The target is a PilT domain protein from Actinomycetes. Its site consists of two helical stretches and the short loop that follows the second, and the binder is an antibody Fv.

Target sequence: MSGYVLDDLALSAGLAGTGSEHHRRELSRLLRGAIDGGPALDVPALCLAEATAARPAIAGHLADIIAVAPAGAIDICGLTRTGYLGTLRSHNPHLDWPASHAAMLALATGLPVLTVDSDRYGGVPVNVLSL

Starting design: VH: QVQLTESGPGLVAPSQSLSITCTVSGFSLTKYQVHWVRQPPGKGLEWLVVIRYDGITRYNSALKSRLSISKDNSKSQVFLKMNSLQTDDTAMYYCARGAYMLYWGQGTTLTVSS VL: DIELTQSPATLSVTPGDSVSLSCRASQSVMFLLHWYQQKSHESPRLLIKYIDELVSGIPSRFSGSGSGTDFTLSINSVETEDFGMYFCQQGHRLPTTFGGGTKLEIK

The two are predicted to dock like this:
Amino acid sequence: MSGYVLDDLALSAGLAGTGSEHHRRELSRLLRGAIDGGPALDVPALCLAEATAARPAIAGHLADIIAVAPAGAIDICGLTRTGYLGTLRSHNPHLDWPASHAAMLALATGLPVLTVDSDRYGGVPVNVLSL
Amino acid sequence: QVQLTESGPGLVAPSQSLSITCTVSGFSLTKYQVHWVRQPPGKGLEWLVVIRYDGITRYNSALKSRLSISKDNSKSQVFLKMNSLQTDDTAMYYCARGAYMLYWGQGTTLTVSS
Amino acid sequence: DIELTQSPATLSVTPGDSVSLSCRASQSVMFLLHWYQQKSHESPRLLIKYIDELVSGIPSRFSGSGSGTDFTLSINSVETEDFGMYFCQQGHRLPTTFGGGTKLEIK
Repeated sequence: MSGYVLDDLALSAGLAGTGSEHHRRELSRLLRGAIDGGPALDVPALCLAEATAARPAIAGHLADIIAVAPAGAIDICGLTRTGYLGTLRSHNPHLDWPASHAAMLALATGLPVLTVDSDRYGGVPVNVLSL
Repeated sequence: QVQLTESGPGLVAPSQSLSITCTVSGFSLTKYQVHWVRQPPGKGLEWLVVIRYDGITRYNSALKSRLSISKDNSKSQVFLKMNSLQTDDTAMYYCARGAYMLYWGQGTTLTVSS
Repeated sequence: DIELTQSPATLSVTPGDSVSLSCRASQSVMFLLHWYQQKSHESPRLLIKYIDELVSGIPSRFSGSGSGTDFTLSINSVETEDFGMYFCQQGHRLPTTFGGGTKLEIK
């Protein structure tokens, strides 16, 4: 029902130490909430790949957290509908592939995208929240 | 009410295999992960393995070659097998639920002795 | 593996004393640090999750603090039922690990 799409910039800011203490605290609050039955977190696979390419430890950290979380709390969302993904990016050429994946999931689910760059998704009819 | 209960053989000879069962109630194994943790007499806690709601498993790498875990969702049971037992595997064996282990079983004692 | 070092190993106190138990991690565990009590012949009991969040039903005399690698469990005005072992646990990386424990005993 409730939840968030967590993009690569939010992952990096919260888990990799590239963000402020505020970003780490807010992601911590969201992770605790999801583990404890609050709003779910959807992580687009391309966003995880992008964050991990910059900081390899992120994938291991998230995998270990997911291993002990209840069903549906934190999901790594794989690629489906790759034609739609390509069409979305074709109509929104400022989106890179991670942002395109996050936008596609947000459009499909109605969930807001959590990011540290609220301007990233301009022109796409998705709700965007700052981490 | 969430409950976990371990059952096992009690006494096993060295080089044999252990099979212990965690029977759960008050929650579904299709929603929550279950851990096994052991505690040698007078010592601290050592995590062994987790089985996820979807059946994926993560093992303590130091013990992975000797451990296997499985479950039967319909019977609400989780099964731990450990091969090639040695005397230093003597411990209390617990099953527990959650990312932090809010719910623990009472434990079952395994003694490995010739 | 992330090692958790608890100190002191034993703490002897009189009921009514206030105490602090230390847990130090070999590397950052972020917010994933939890505290347990274990009495003789019992299963561990979760007291505090996520560094400082008191578990429902646990007395308010228990509190947690710390960040990163240095964590503290505090008991304000120890009661007779508080004597036993205390363990910290990190959930940041698998294998999840426990500290060696602090024994709280009557003086």

All structures and outcomes here are computed, and none is measured in an assay. Binder residues carry H: for the heavy chain or L: for the light, target residues have no prefix, and numbering is sequential along each chain.

At the start, L:Phe31, L:Tyr50 and H:Tyr100 cover the helix bearing Arg32 and Asp36. CDR-L3 meets His61 and Asp64, while the heavy loops surround Ala67 through Ala71. Each trial edits the best design so far, the incumbent, and is compared with it.

Trial 1, L:M30F, is predicted to weaken binding. The CDR-L1 methionine rests against Leu15. The phenylalanine variant cannot be placed reliably, so its contacts offer no explanation, and methionine stays.

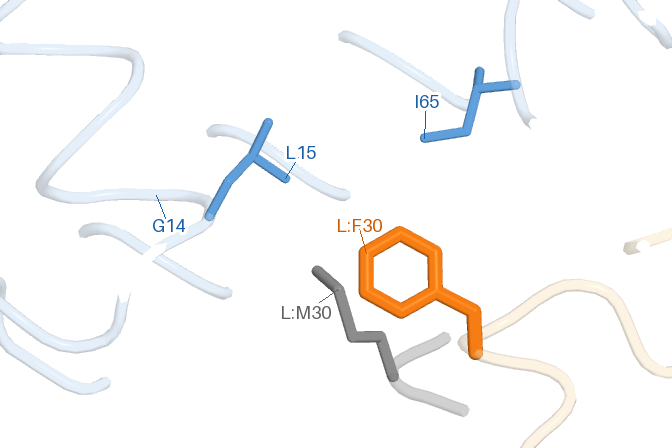
L:M30F near Leu15 and Ile65, with the old side chain gray, the new one orange and target residues blue. Throughout, dashed lines are the polar contacts of just the one model drawn; the text follows the consensus of the predictions, so the two can differ.

Trial 2, L:R93G, is about level by the score and is not kept. The CDR-L3 arginine lies against His61 and forms a salt bridge with Asp64, whereas glycine only grazes Asp64 and Val68. H:Arg58 also loses its bridge to Asp64, and H:Gln33 its hydrogen bond to the Val68 backbone. Possibly in compensation, H:Arg52 bonds to the Ala67 backbone and L:Met30 moves from Leu15 to His61 and Ile65.

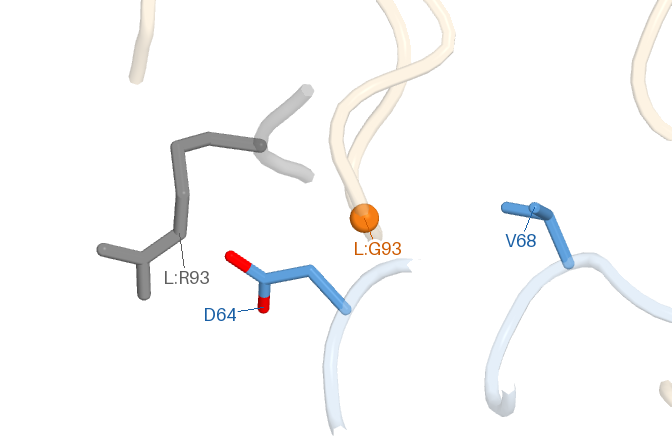
L:R93G beside Asp64 and Val68, with the old binder overlaid on the new pose.

Trial 3, H:Y53W, is computed to be strongly unfavorable. The CDR-H2 tyrosine lies against Pro70 and Ala71 in the target loop. Tryptophan yields no dependable pose, perhaps because its double ring is too large here.

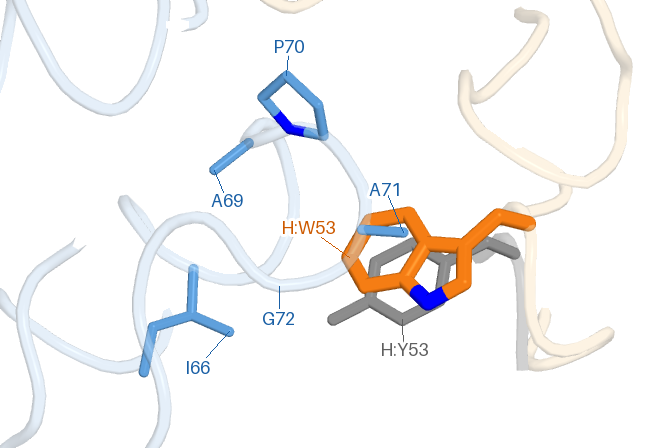
H:Y53W with the target loop from Ala69 to Gly72.

Trial 4, H:Y53L, is far inferior by the score. This variant also lacks a reliable pose, so excess size cannot be the only hazard. Aromatic faces pair well with proline, and branched leucine may be a poor substitute against Pro70. Tyrosine stays.

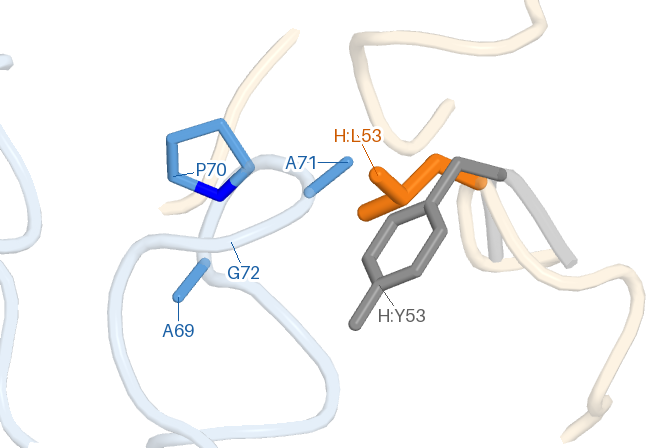
H:Y53L overlaid on the earlier pose, near Pro70 and Ala71.

Trial 5, H:K31W/H:V50I, is predicted to destabilize the complex greatly and is dropped. H:Lys31 in CDR-H1 makes a backbone-to-backbone hydrogen bond with Ala71, and H:Val50 in CDR-H2 only brushes Ala67. The new geometry is uncertain, and neither edit can be blamed alone.

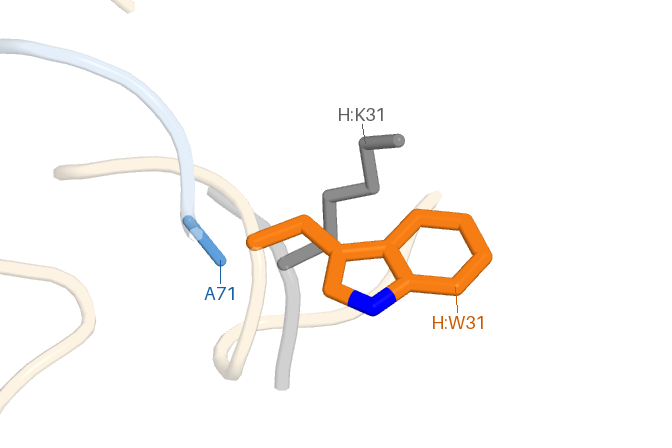
H:K31W overlaid on the earlier pose, near Ala71.

Trial 6, L:Y50Q/L:R93N, is predicted to weaken binding sharply. L:Tyr50 in CDR-L2 lies across Arg32 and Asp36 and hydrogen-bonds to the latter, while L:Arg93 pairs with Asp64. No trustworthy pose emerges. Since glycine is tolerated at L:93, losing the tyrosine is the likelier cause, though the edits are not separated.

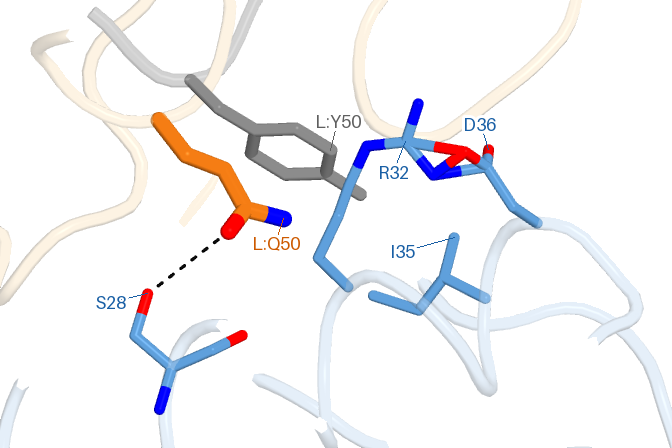
L:Y50Q near Arg32, Ile35 and Asp36.

Trial 7, L:F31Y/L:Y50E, is computed to be highly unfavorable, so the starting design remains the incumbent. L:Phe31 in CDR-L1 nestles against Ser28, Leu31 and Arg32. The variant has no settled pose. An added hydroxyl may be hard to bury there, or glutamate at L:50 may repel Asp36.

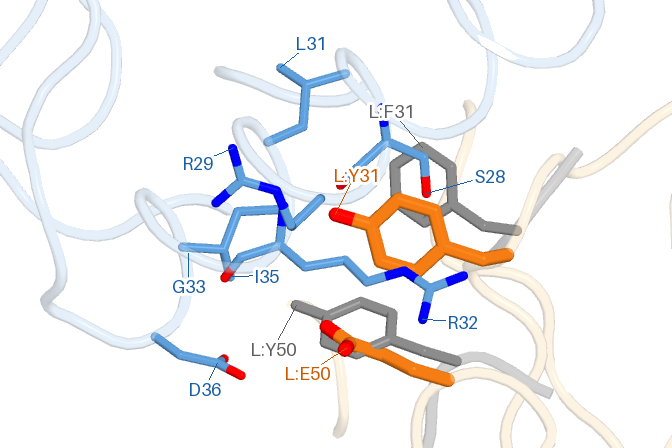
L:F31Y/L:Y50E overlaid on the earlier pose, near Ser28, Leu31, Arg32 and Asp36.

Trial 8, L:H92N, is predicted to stabilize the complex greatly and becomes the incumbent. The CDR-L3 histidine simply leans on His61. Asparagine keeps that contact and adds a hydrogen bond to it, suggesting that a compact amide suits the target's imidazole better than a second ring does.

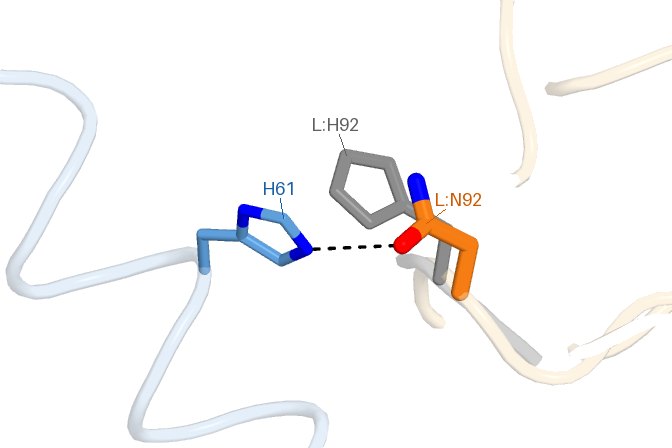
L:H92N beside His61.

Trial 9, H:T57E, is computed to be neutral and is not kept. Neither side chain at this CDR-H2 position makes lasting contact with the target, which probably explains why the added charge matters little.

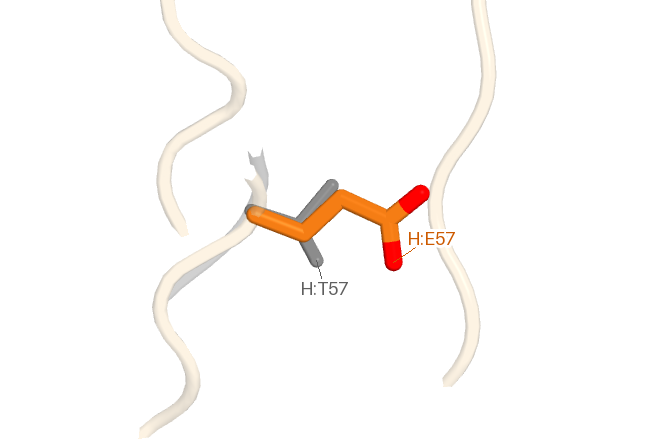
H:T57E, with no target residue close enough to be drawn.

Trial 10, L:D52E/L:R93G, is superior by the score, and both edits carry forward. In CDR-L2, aspartate scarcely reaches Arg32, while glutamate, one methylene longer, forms a salt bridge with it. Glycine exchanges the arginine's packing and salt bridge for a backbone-to-backbone hydrogen bond with Asp64.

Around them, L:Met30 and L:Phe31 gain contact with Ile65, and H:Arg52 trades packing against Ala67 for a bond to its backbone. The H:Gln33 bond to Val68 and the H:Arg58 bridge are lost. Glycine alone is neutral in trial 2, which points toward the glutamate, but the background has changed and the credit stays with the pair.

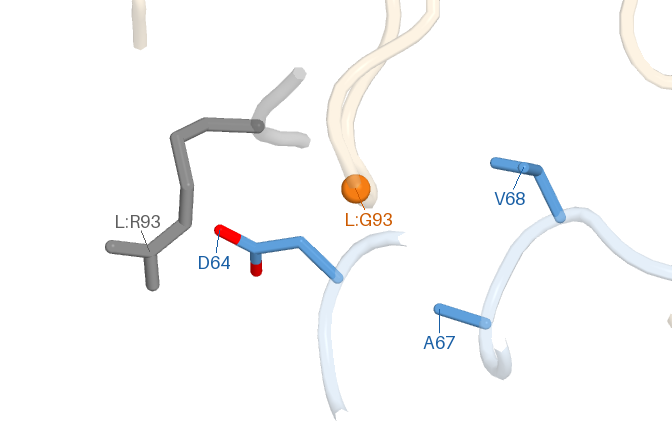
L:R93G near Asp64, Ala67 and Val68, with the old binder overlaid on the new pose.

Trial 11, H:Y53H, leaves predicted binding about unchanged, and tyrosine stays. Histidine keeps the contact with Ala71 but not Pro70, and the hydrogen bond to the Ala67 backbone passes from H:Arg52 to H:Gln33. A single flat ring seems to be accepted where tryptophan and leucine are not.

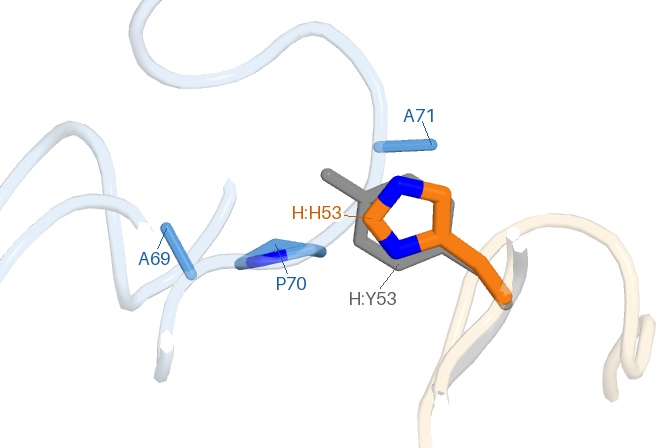
H:Y53H near Ala69, Pro70 and Ala71.

Trial 12, H:Q33N, is predicted to strengthen binding and joins the incumbent. At this stage the CDR-H1 glutamine only rests against Val68. Asparagine hydrogen-bonds to that residue's backbone, probably because the shorter side chain places its amide better. Elsewhere, L:Asn92 gains a bond to Asp64, and H:Lys31 loses its bond to Ala71.

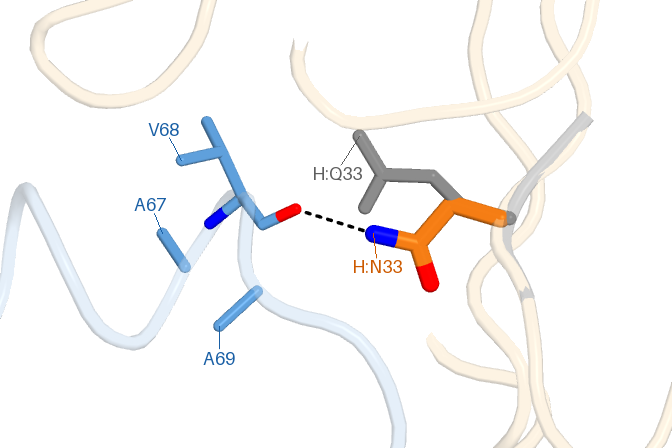
H:Q33N beside Ala67, Val68 and Ala69.

Trial 13, L:M30F on the current incumbent, is about even by the score and is not kept. Methionine now touches His61 and Ile65, whereas phenylalanine touches Leu15 and Ile65, and the L:Asn92 bond to Asp64 disappears. The penalty of trial 1 does not recur, so the cost of this ring appears to depend on its surroundings.

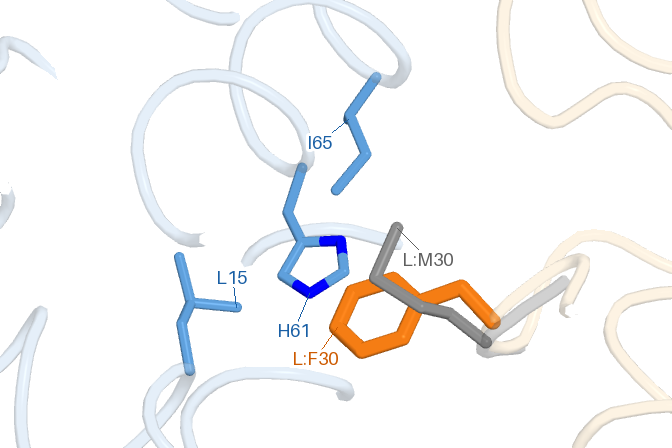
L:M30F among Leu15, His61 and Ile65.

Trial 14, H:Y53H, is computed to make little difference, and the incumbent stands. Histidine here contacts both Pro70 and Ala71, as tyrosine does, and H:Lys31 regains its bond to Ala71. This supports the idea that a modest aromatic ring is enough.

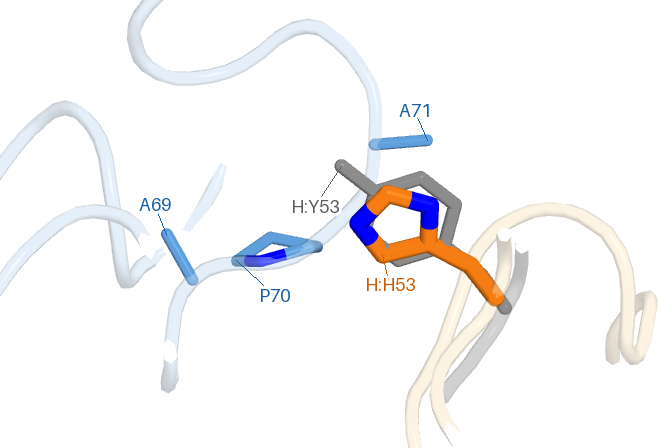
H:Y53H with the loop residues Ala69, Pro70 and Ala71.

Trial 15, H:Y53R, is predicted to destabilize the complex severely and is dropped. Arginine still touches Pro70 and Ala71 and adds hydrogen bonds to the backbones of Ile66 and Ala69. However, the bonds from H:Asn33 to Val68, H:Arg52 to Ala67 and L:Asn92 to Asp64 all vanish. The long, flexible side chain seems to gain its contacts at the expense of the wider network.

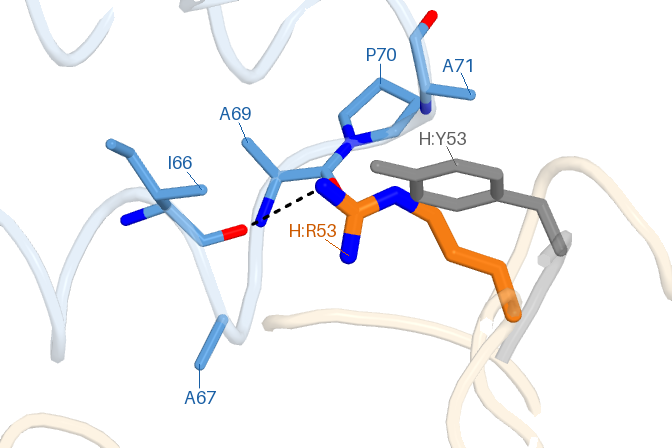
H:Y53R near Ile66, Ala69, Pro70 and Ala71.

Trial 16, H:N33F, is inferior by the score, so asparagine stays. Phenylalanine presses against Val68, but its side chain cannot hydrogen-bond to the backbone. The light chain also loses the L:Met30 contact with Ile65, the L:Tyr50 bond to the Arg32 backbone and the L:Asn92 bond to Asp64, suggesting that the extra bulk shifts the interface.

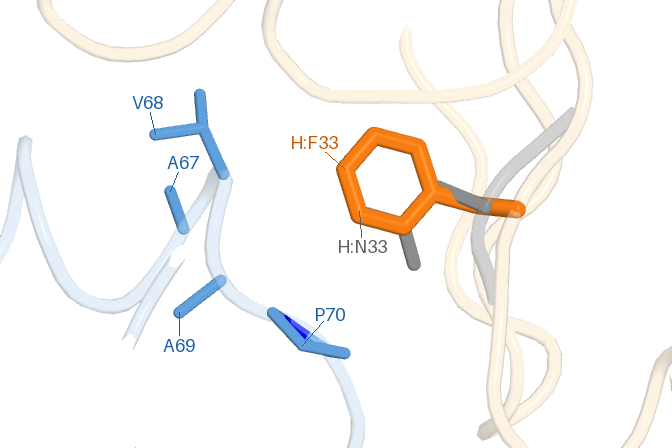
H:N33F near Ala67, Val68 and Pro70.

Trial 17, H:Y100F/L:F31W, is computed to be very unfavorable and is dropped. Phenylalanine lacks the hydroxyl that presumably bonds H:Tyr100, in CDR-H3, to Asp36. Tryptophan may crowd the space L:Phe31 fills among Ser28, Leu31, Arg32 and Ile65. Without a reliable pose or separate edits, both explanations remain conjecture.

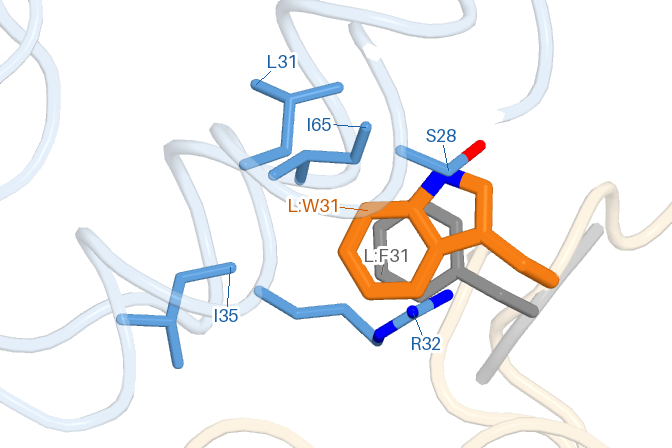
L:F31W among Ser28, Leu31, Arg32 and Ile65.

The best design overall carries H:Q33N/L:D52E/L:H92N/L:R93G. It is far superior to the start by the score, and its interface is modelled with confidence. That model includes the H:Lys31 backbone bond to Ala71, which comes and goes between predictions.

Final design: VH: QVQLTESGPGLVAPSQSLSITCTVSGFSLTKYNVHWVRQPPGKGLEWLVVIRYDGITRYNSALKSRLSISKDNSKSQVFLKMNSLQTDDTAMYYCARGAYMLYWGQGTTLTVSS VL: DIELTQSPATLSVTPGDSVSLSCRASQSVMFLLHWYQQKSHESPRLLIKYIEELVSGIPSRFSGSGSGTDFTLSINSVETEDFGMYFCQQGNGLPTTFGGGTKLEIK

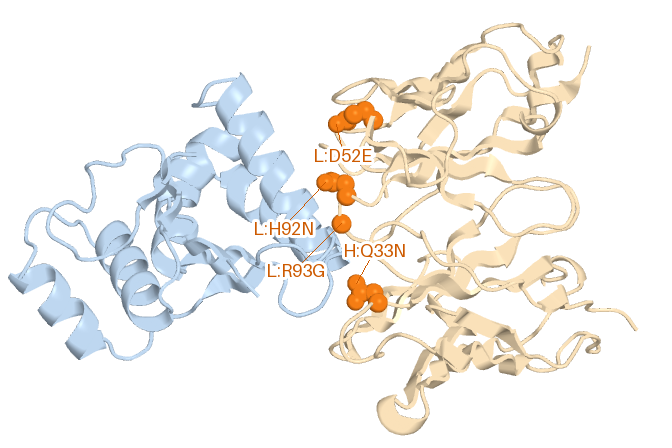
The whole final complex, with the target pale blue, the binder pale orange and the side chains that differ from the start as orange spheres.

Along the first helix, the predictions favor aromatic cover flanked by complementary charges. L:Phe31 lies against Ser28, Leu31 and Arg32, while L:Tyr50 and H:Tyr100 hydrogen-bond to Asp36. L:Lys49 pairs with Asp36, and glutamates at L:52 and L:53 reach Arg32.

Along the second helix and the loop, they favor small residues that make hydrogen bonds: asparagine at L:92 near His61 and Asp64, and asparagine at H:33 for the Val68 backbone. Glycine at L:93, adopted together with L:Glu52, suggests that a salt bridge to Asp64 is dispensable. Pro70 and Ala71 are best matched by tyrosine or histidine at H:53.

The predictions disfavor tryptophan, leucine or arginine at H:53 and phenylalanine at H:33, and they find no gain from phenylalanine at L:30. They also argue for leaving L:Phe31, L:Tyr50, H:Tyr100, H:Lys31 and H:Val50 in place, although that evidence comes only from paired edits.